# Design review: a nanobody against a PadR-family transcription regulator

The target was the transcription regulator PadR N-terminal domain-containing protein from Actinomycetes.

Target sequence: MTGPTRAVLHVFLSADDVDHYGLAIGAATRLPSGTVHPILARLEGLDWLSSRWEDVDPADAGRPRRRLYRLTESGRTQARAAVAAADERRARLARRPALTPVQP

Starting nanobody, numbered sequentially rather than by an antibody scheme: EVQLVESGGGVVQPGGSLRLSCAASGFTIRNRVMYWYRQAAGIERELIARIIDPSGIYYVDSVKGRFTISRDNSENTMYLQMNSLRAEDTGLYYCAALLLDPSTGYVPLYWGQGTLVTVSS

The two are predicted to dock like this:
């Protein structure tokens, strides 16, 4: 799992009571839309996410409808497992004893 | 370190107004996903507003037209202007920010400690 994919999954796991859309995910992760949207498409293709159009009248909102995403039940379980595995790998690499634990 | 500090809560009569502030430190609020939540006694915390630069603003239906979220990037502070306050608006108001932690790669939701708003006659 790539770093960008992990960050996107963390958005959904951290704020799981809110439906998310691409601009919001990009702002939270500091990823460009060209990175975020392929990740969302792949995760939806895996049935980890589901999506729907925002239920607003564009004229009242003053903008186009947005595509809203949320974790599926399967996706929540899979995302937690995948993120936990990636976090353990990252933690192991970060704690790799520098062949030099720096001594003051 | 990331910190969010709310202020501006108090006691106000129905129909009154308050302006809440959320002062941020440890990160720059520009272009960040930030939220206001509230929690009344005995119930779960409720999202009431969200702001994303440049124009991503959301309000829950119960506050639309009465509350206005904004931010001042030069003061690194987010605001919630609350007008036409009602008894059901009473509660503890929290700001929150969804931020990448580059040291871990996590995107946690950071919380302030809350500021109390009481609407009573």
């Amino acid at each position: 799992m790539t770093g960008p994919t992990r960050a996107v999954l963390h958005v959904f796991l951290s704020a799981d009571d809110v439906d998310h859309y691409g601009l919001a995910i990009g702002a939270a992760t500091r990823l460009p839309s060209g990175t975020v949207h392929p990740i969302l498409a792949r995760l939806e293709g895996l049935d980890w996410l589901s999506s729907r159009w925002e239920d607003v009248d564009p004229a009242d909102a003053g903008r186009p409808r947005r595509r809203l995403y949320r974790l599926t039940e399967s996706g929540r379980t899979q995302a937690r497992a995948a993120v936990a595995a990636a976090d353990e790998r990252r933690a192991r690499l970060a704690r790799r004893p520098a062949l030099t634990p720096v001594q003051p | 370190e990331v910190q969010l500090v709310e202020s501006g809560g108090g006691v106000v009569q129905p129909g009154g107004s308050l302006r809440l502030s959320c002062a941020a430190s440890g990160f720059t609020i520009r272009n960040r996903v930030m939220y206001w939540y509230r929690q009344a006694a005995g119930i779960e915390r409720e999202l009431i507003a969200r702001i994303i630069d440049p124009s991503g603003i959301y309000y829950v239906d119960s506050v639309k037209g009465r509350f206005t979220i904004s931010r001042d990037n030069s003061e690194n502070t987010m605001y919630l202007q609350m007008n036409s306050l009602r008894a059901e608006d009473t509660g503890l108001y929290y700001c929150a920010a969804l931020l990448l932690d580059p040291s871990t790669g996590y995107v946690p939701l950071y919380w302030g400690q809350g500021t109390l708003v009481t609407v009573s006659s």

All structures and outcomes described here were predicted from computed models of the complex, and none was measured.

## 1. P108Y

The first candidate put a tyrosine in place of P108, a CDR3 proline that only grazed the target's S14. It ranked worse than the starting design, which remained the template, the best design so far and the base for the next substitution. The variant could not be placed reliably on the target, so contacts offered no explanation. Proline restricts the backbone and may have helped hold CDR3 in shape.

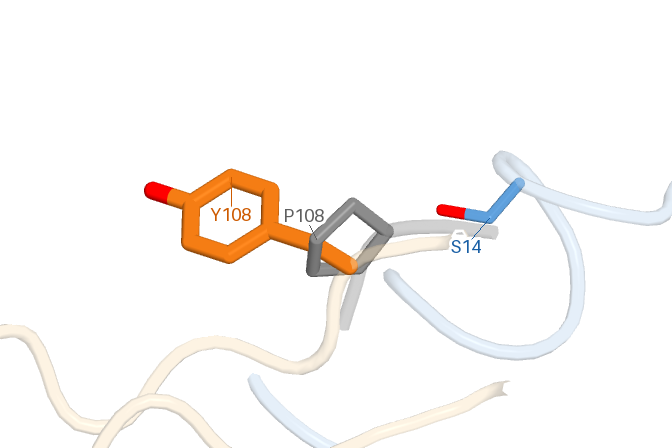
P108Y near target S14, with the old side chain in gray, the new one in orange and the target in blue. Dashes in these pictures mark polar contacts in a single prediction; only those that persist from model to model count as bonds in the text.

## 2. T104E

T104 in CDR3 made backbone hydrogen bonds to the target's R6 and R90. Replacing it with glutamate was computed to be unfavorable, and threonine stayed. No dependable binding mode emerged. An acid might seem a natural partner for two arginines, but the existing bonds ran through the binder's main chain, and a longer, charged side chain may have disturbed that close approach.

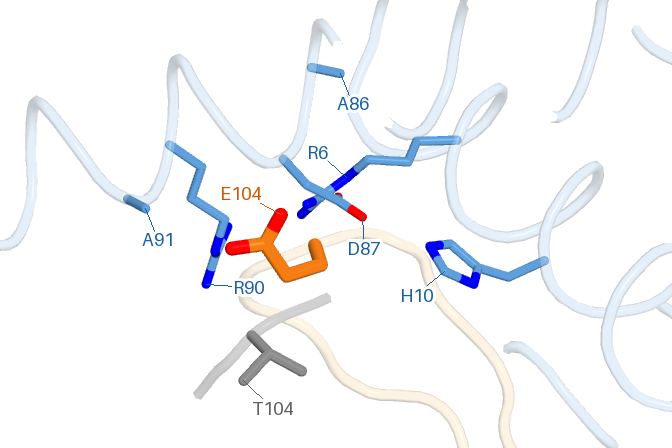
T104E laid onto the template's pose, with target residues including R6, H10, D87 and R90.

## 3. V107N

Asparagine replaced V107, a CDR3 residue that lay against the target's A7, H10, V11 and A28 and hydrogen-bonded through its backbone to S14. The substitution was predicted to be damaging and was dropped. The modeled complex was too uncertain to interpret. The likely cause was that a polar amide had entered a largely nonpolar patch, where it would give up water with few partners to compensate.

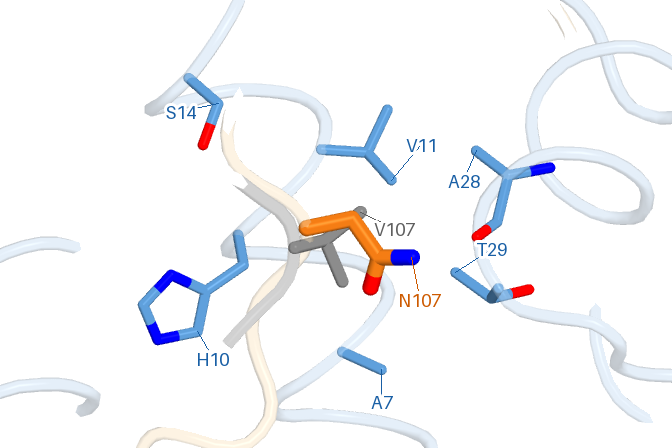
V107N superimposed on the template's pose, among target A7, H10, V11, S14, A28 and T29.

## 4. Y106R

Y106 in CDR3 rested against the target's H10 and D87 and formed a hydrogen bond with the latter. With arginine there, the candidate ranked better and became the template.

R106 kept the packing against H10 and formed a salt bridge with D87. It also brought a positive charge near the target's R6. The charge pair apparently outweighed that repulsion, while the long arginine side chain could still cover the histidine as the ring had done.

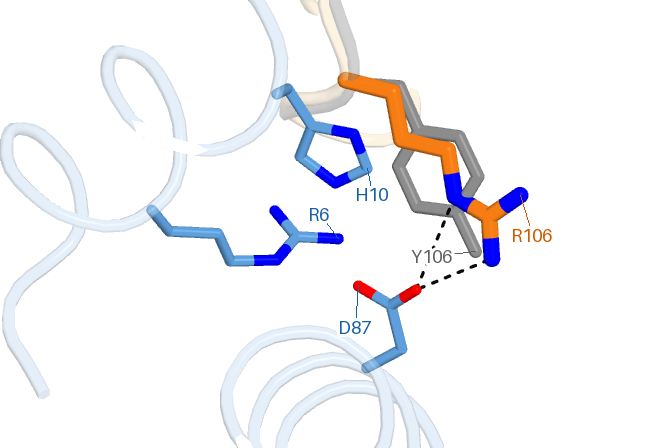
Y106R with target R6, H10 and D87.

## 5. R32N + S103E

This candidate changed R32 in CDR1, which lay against the target's like-charged R30, and S103 in CDR3, whose backbone hydrogen-bonded to the target's R90. The pair was predicted to be advantageous, and both substitutions were carried forward.

N32 formed a hydrogen bond with the target's R30, whereas E103 only brushed R90 and made no salt bridge. Elsewhere, the binder's L100 gained packing against target R30, and its L109 against target S14. Relief of the repulsion between two arginines was a plausible reason for the gain, but neither substitution was tested alone, so neither could be given the credit.

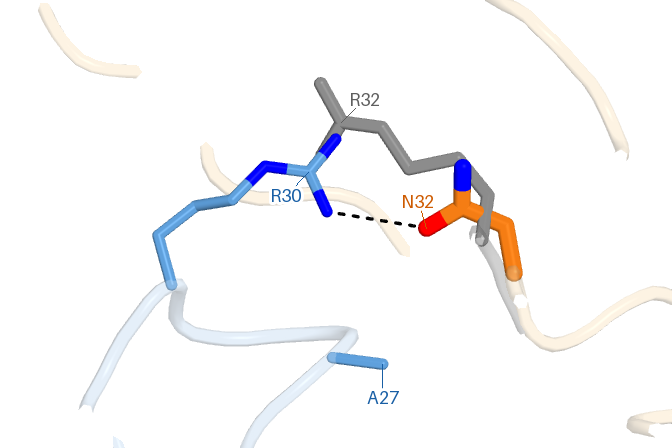
R32N with target A27 and R30.

## 6. N32Q

The CDR1 asparagine that hydrogen-bonded to the target's R30 was lengthened by one methylene group to glutamine. This was predicted to be tolerated, with about the same rank, and the template kept N32. Q32 made only glancing contact with the target's A27 and R30. Since the hydrogen bond disappeared at no evident cost, a neutral, polar side chain may have mattered more here than the bond itself.

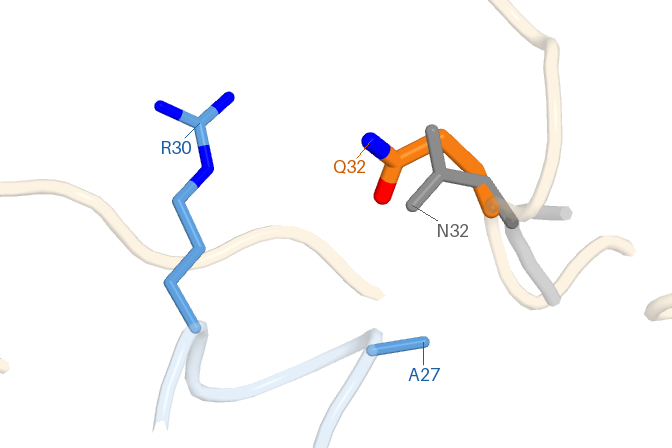
N32Q beside target A27 and R30.

## 7. T104S

Serine removed a methyl group from T104, the CDR3 residue whose backbone bonded to the target's R6 and R90. The change was computed to be neutral and was not adopted. S104 preserved those backbone bonds, although the binder's L109 lost its packing against target S14. The methyl group seemed dispensable, as would be expected for a position that bound through its main chain.

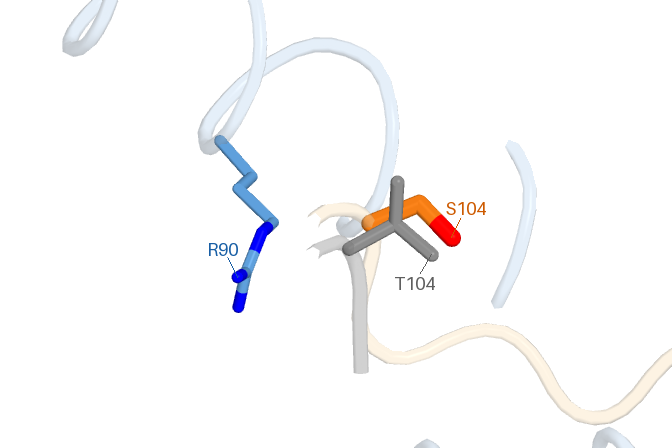
T104S with target R90.

## 8. T104S + P108R

The same serine substitution, at the position facing the target's R6 and R90, was combined with arginine in place of the CDR3 proline that skimmed target S14. The candidate ranked worse, leaving the template unchanged.

R108 found no lasting contact, and S104 retained only a faint one with the target's R6. Packing was also lost between binder L98 and target A28, binder V107 and target A7, and binder L109 and target S14. Because T104S alone had been neutral, the loss pointed to P108R, by itself or in combination. Together with P108Y, this suggested that the proline positioned its neighbors in the loop.

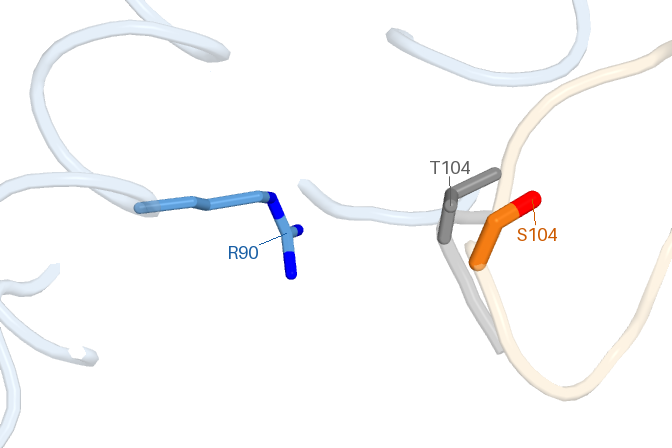
T104S from the double substitution, with target R90.

## 9. L98Q

L98, near the start of CDR3, sat against the target's V11 and A28. Glutamine in its place ranked far worse and was rejected. The model gave no trustworthy placement for this variant. Glutamine is close to leucine in size, so polarity was the probable problem: the valine and alanine side chains opposite could offer no hydrogen bonds to an amide.

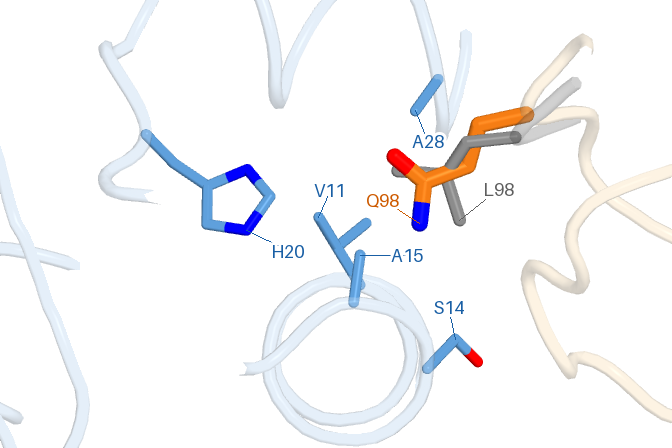
L98Q among target V11, S14, A15, H20 and A28.

## 10. G56V

Valine was introduced at G56, a CDR2 glycine in marginal contact with the target's Y21 and R66. The result was computed to be unfavorable, so glycine was retained. V56 did pack against Y21, and the contacts therefore did not account for the loss. Glycine can adopt backbone angles that are difficult for a branched residue, and the CDR2 turn may have needed that freedom.

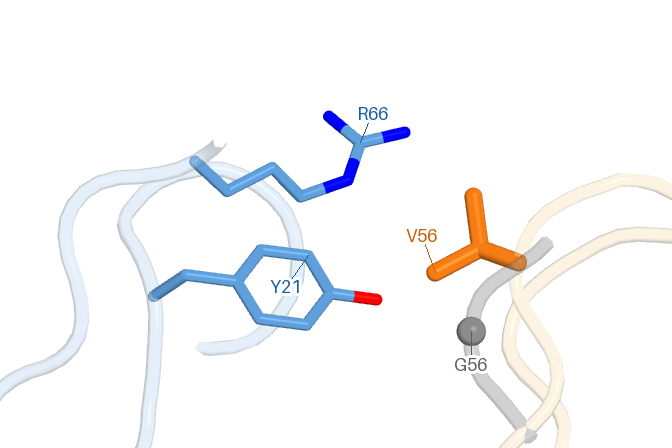
G56V with target Y21 and R66.

## 11. N32W

Tryptophan replaced N32, the CDR1 hydrogen-bond partner of the target's R30. This candidate ranked worse than the template and was set aside.

W32 lay against the target's A28 and R30, but the hydrogen bond was gone and the binder's L100 no longer packed against that arginine. The binder's R106 also lost its proximity to target R6. Glutamine had given up the same hydrogen bond without penalty, so the more likely cause was the bulk of the indole, which may have displaced existing packing.

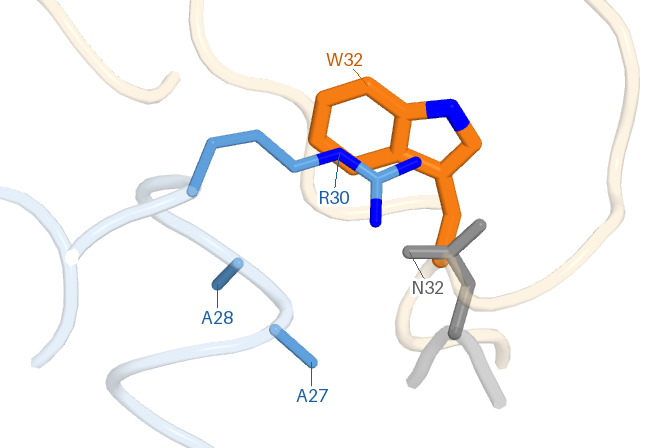
N32W with target A27, A28 and R30.

## 12. D53E + L99D

D53 in CDR2 had no persistent contact with the target, and L99 in CDR3 only just reached the target's A28. Changing them to glutamate and aspartate, respectively, was predicted to be tolerated. The rank stayed about the same, and neither was kept.

D99 formed a salt bridge with the target's R30, and E53 lightly touched its L23 and R66. The binder's L98 gained packing against target A15, while its R50 lost a hydrogen bond to the backbone of target D19. Gains and losses may have canceled, although the effects of the two substitutions could not be separated.

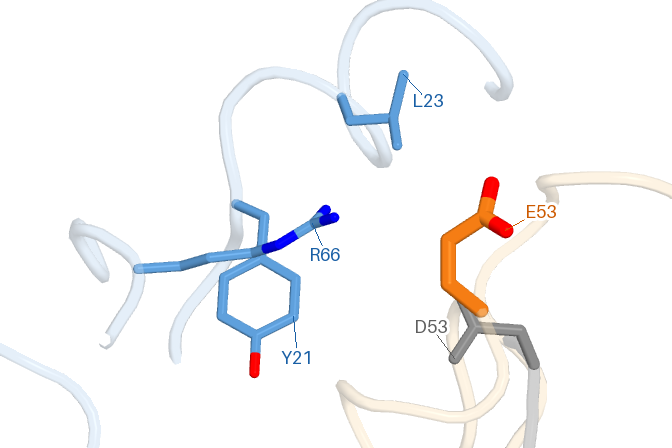
D53E with target Y21, L23 and R66.

## 13. I52L

I52 in CDR2, which contacted the target's Y21 and A24, was exchanged for its isomer leucine. The substitution was computed to be favorable and entered the template. L52 kept both contacts and also reached the target's L23. Moving the branch point one carbon farther from the backbone probably let the same hydrophobic volume fit this surface more closely.

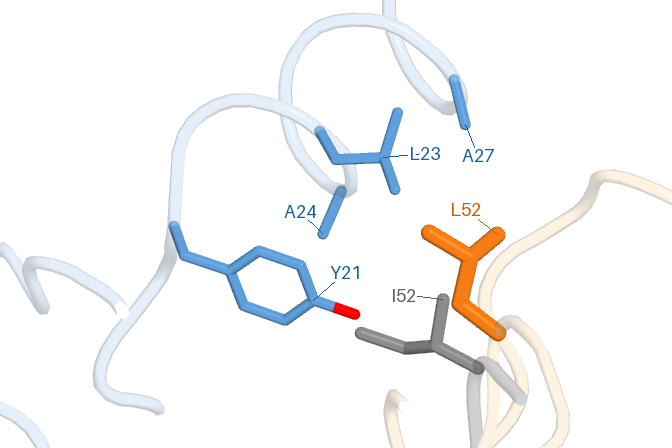
I52L with target Y21, L23, A24 and A27.

## 14. P54A

Alanine replaced P54, a CDR2 proline with no stable target contact. The candidate ranked about level with the template, which kept its proline. A54 did not engage the target either. The rigid ring seemed to contribute little here, in contrast to the inference at position 108, although only larger replacements had been tried there.

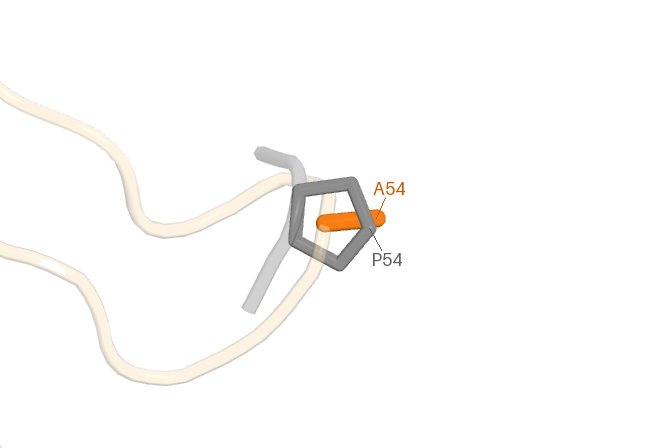
P54A, with no target residue near enough to be drawn.

## 15. N31Y + T104D

Tyrosine replaced N31 in CDR1, which brushed the target's A27 and R30, and aspartate replaced T104 in CDR3, whose backbone bonded to the target's R6 and R90. The combination was predicted to be severely damaging and was discarded.

No reliable complex was obtained. The result echoed T104E and was consistent with position 104 accepting a small hydroxyl side chain more readily than an acid. However, N31Y was never tested alone and could have caused some or all of the loss.

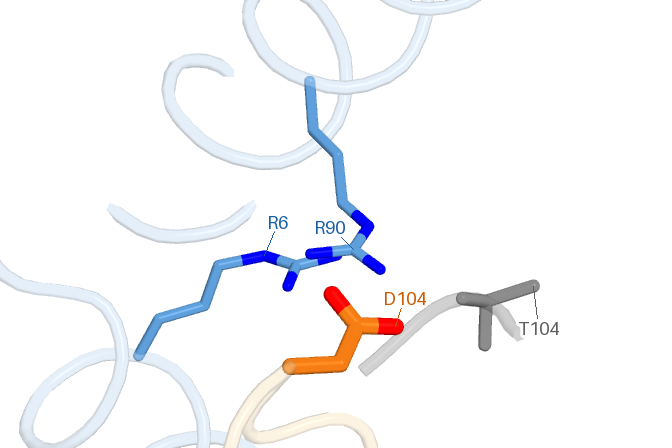
T104D overlaid on the template's pose, with target R6 and R90.

## 16. L98Y

The CDR3 leucine that lay against the target's V11 and A28 was changed to tyrosine. The candidate ranked far worse, and L98 stayed. Its position on the target could not be modeled with confidence. A large ring with a polar tip may have been too bulky or too hydrophilic for the site. Taken with L98Q, this suggested a need for a nonpolar side chain of about leucine's size.

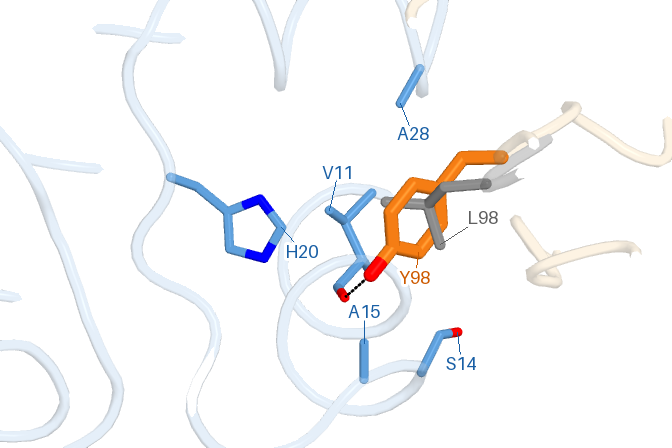
L98Y among target V11, S14, A15, H20 and A28.

## 17. R50H

R50 in CDR2 hydrogen-bonded to the backbone of the target's D19 and leaned against its Y21. Histidine at this position was predicted to be advantageous and was adopted.

H50 made neither contact and only grazed the target's V18. The binder's L52 lost its packing against target A24, and its S55 lost a hydrogen bond to target R66, while G105 in CDR3 gained a backbone hydrogen bond to target R6. These contacts did not clearly explain the improvement. Removing a long, charged side chain may have reduced the cost of burial or let the nanobody settle differently.

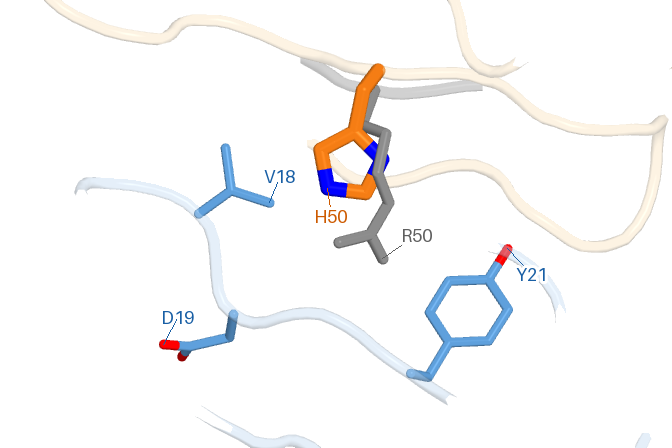
R50H with target V18, D19 and Y21.

## The best design and what the predictions favored

The best design came from candidate 17 and carried R32N + R50H + I52L + S103E + Y106R. It ranked far better than the starting nanobody, and its interface was predicted with confidence.

Final sequence: EVQLVESGGGVVQPGGSLRLSCAASGFTIRNNVMYWYRQAAGIERELIAHILDPSGIYYVDSVKGRFTISRDNSENTMYLQMNSLRAEDTGLYYCAALLLDPETGRVPLYWGQGTLVTVSS

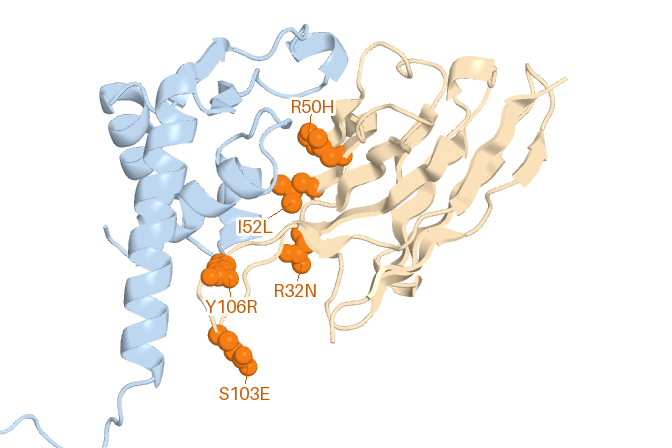
The whole final complex, with the target in pale blue, the binder in pale orange and the side chains that differ from the start as orange spheres.

The predictions favored an interface built around CDR3, with aliphatic side chains at binder L98 and V107 covering the target's helical surface at V11 and A28. Beside them, arginine was preferred to tyrosine at 106, where it paired with target D87. The binder's main chain supplied further hydrogen bonds, from L100 to the backbone of target A28, from T104 to target R6 and R90, and from G105 to target R6. Threonine or serine suited position 104, and proline was the best residue tried at 108.

In the other loops, the models favored a neutral amide at binder position 32, opposite target R30, and leucine at 52, against target Y21 and L23. They also preferred histidine to arginine at 50 and glycine to valine at 56. Binder V33, Y35 and Y37 contacted target A24, V18 and D17, respectively, and the backbone of S55 bonded to target R63 and R66, but these positions were never varied.

The predictions argued against polar replacements at binder positions 98 and 107, tryptophan at 32, and glutamate, and possibly aspartate, at 104. An added contact or a nearby opposite charge was not enough to improve the rank. The favored designs preserved the hydrophobic center and the backbone bonds of L100 and T104, and refined charge and shape around them.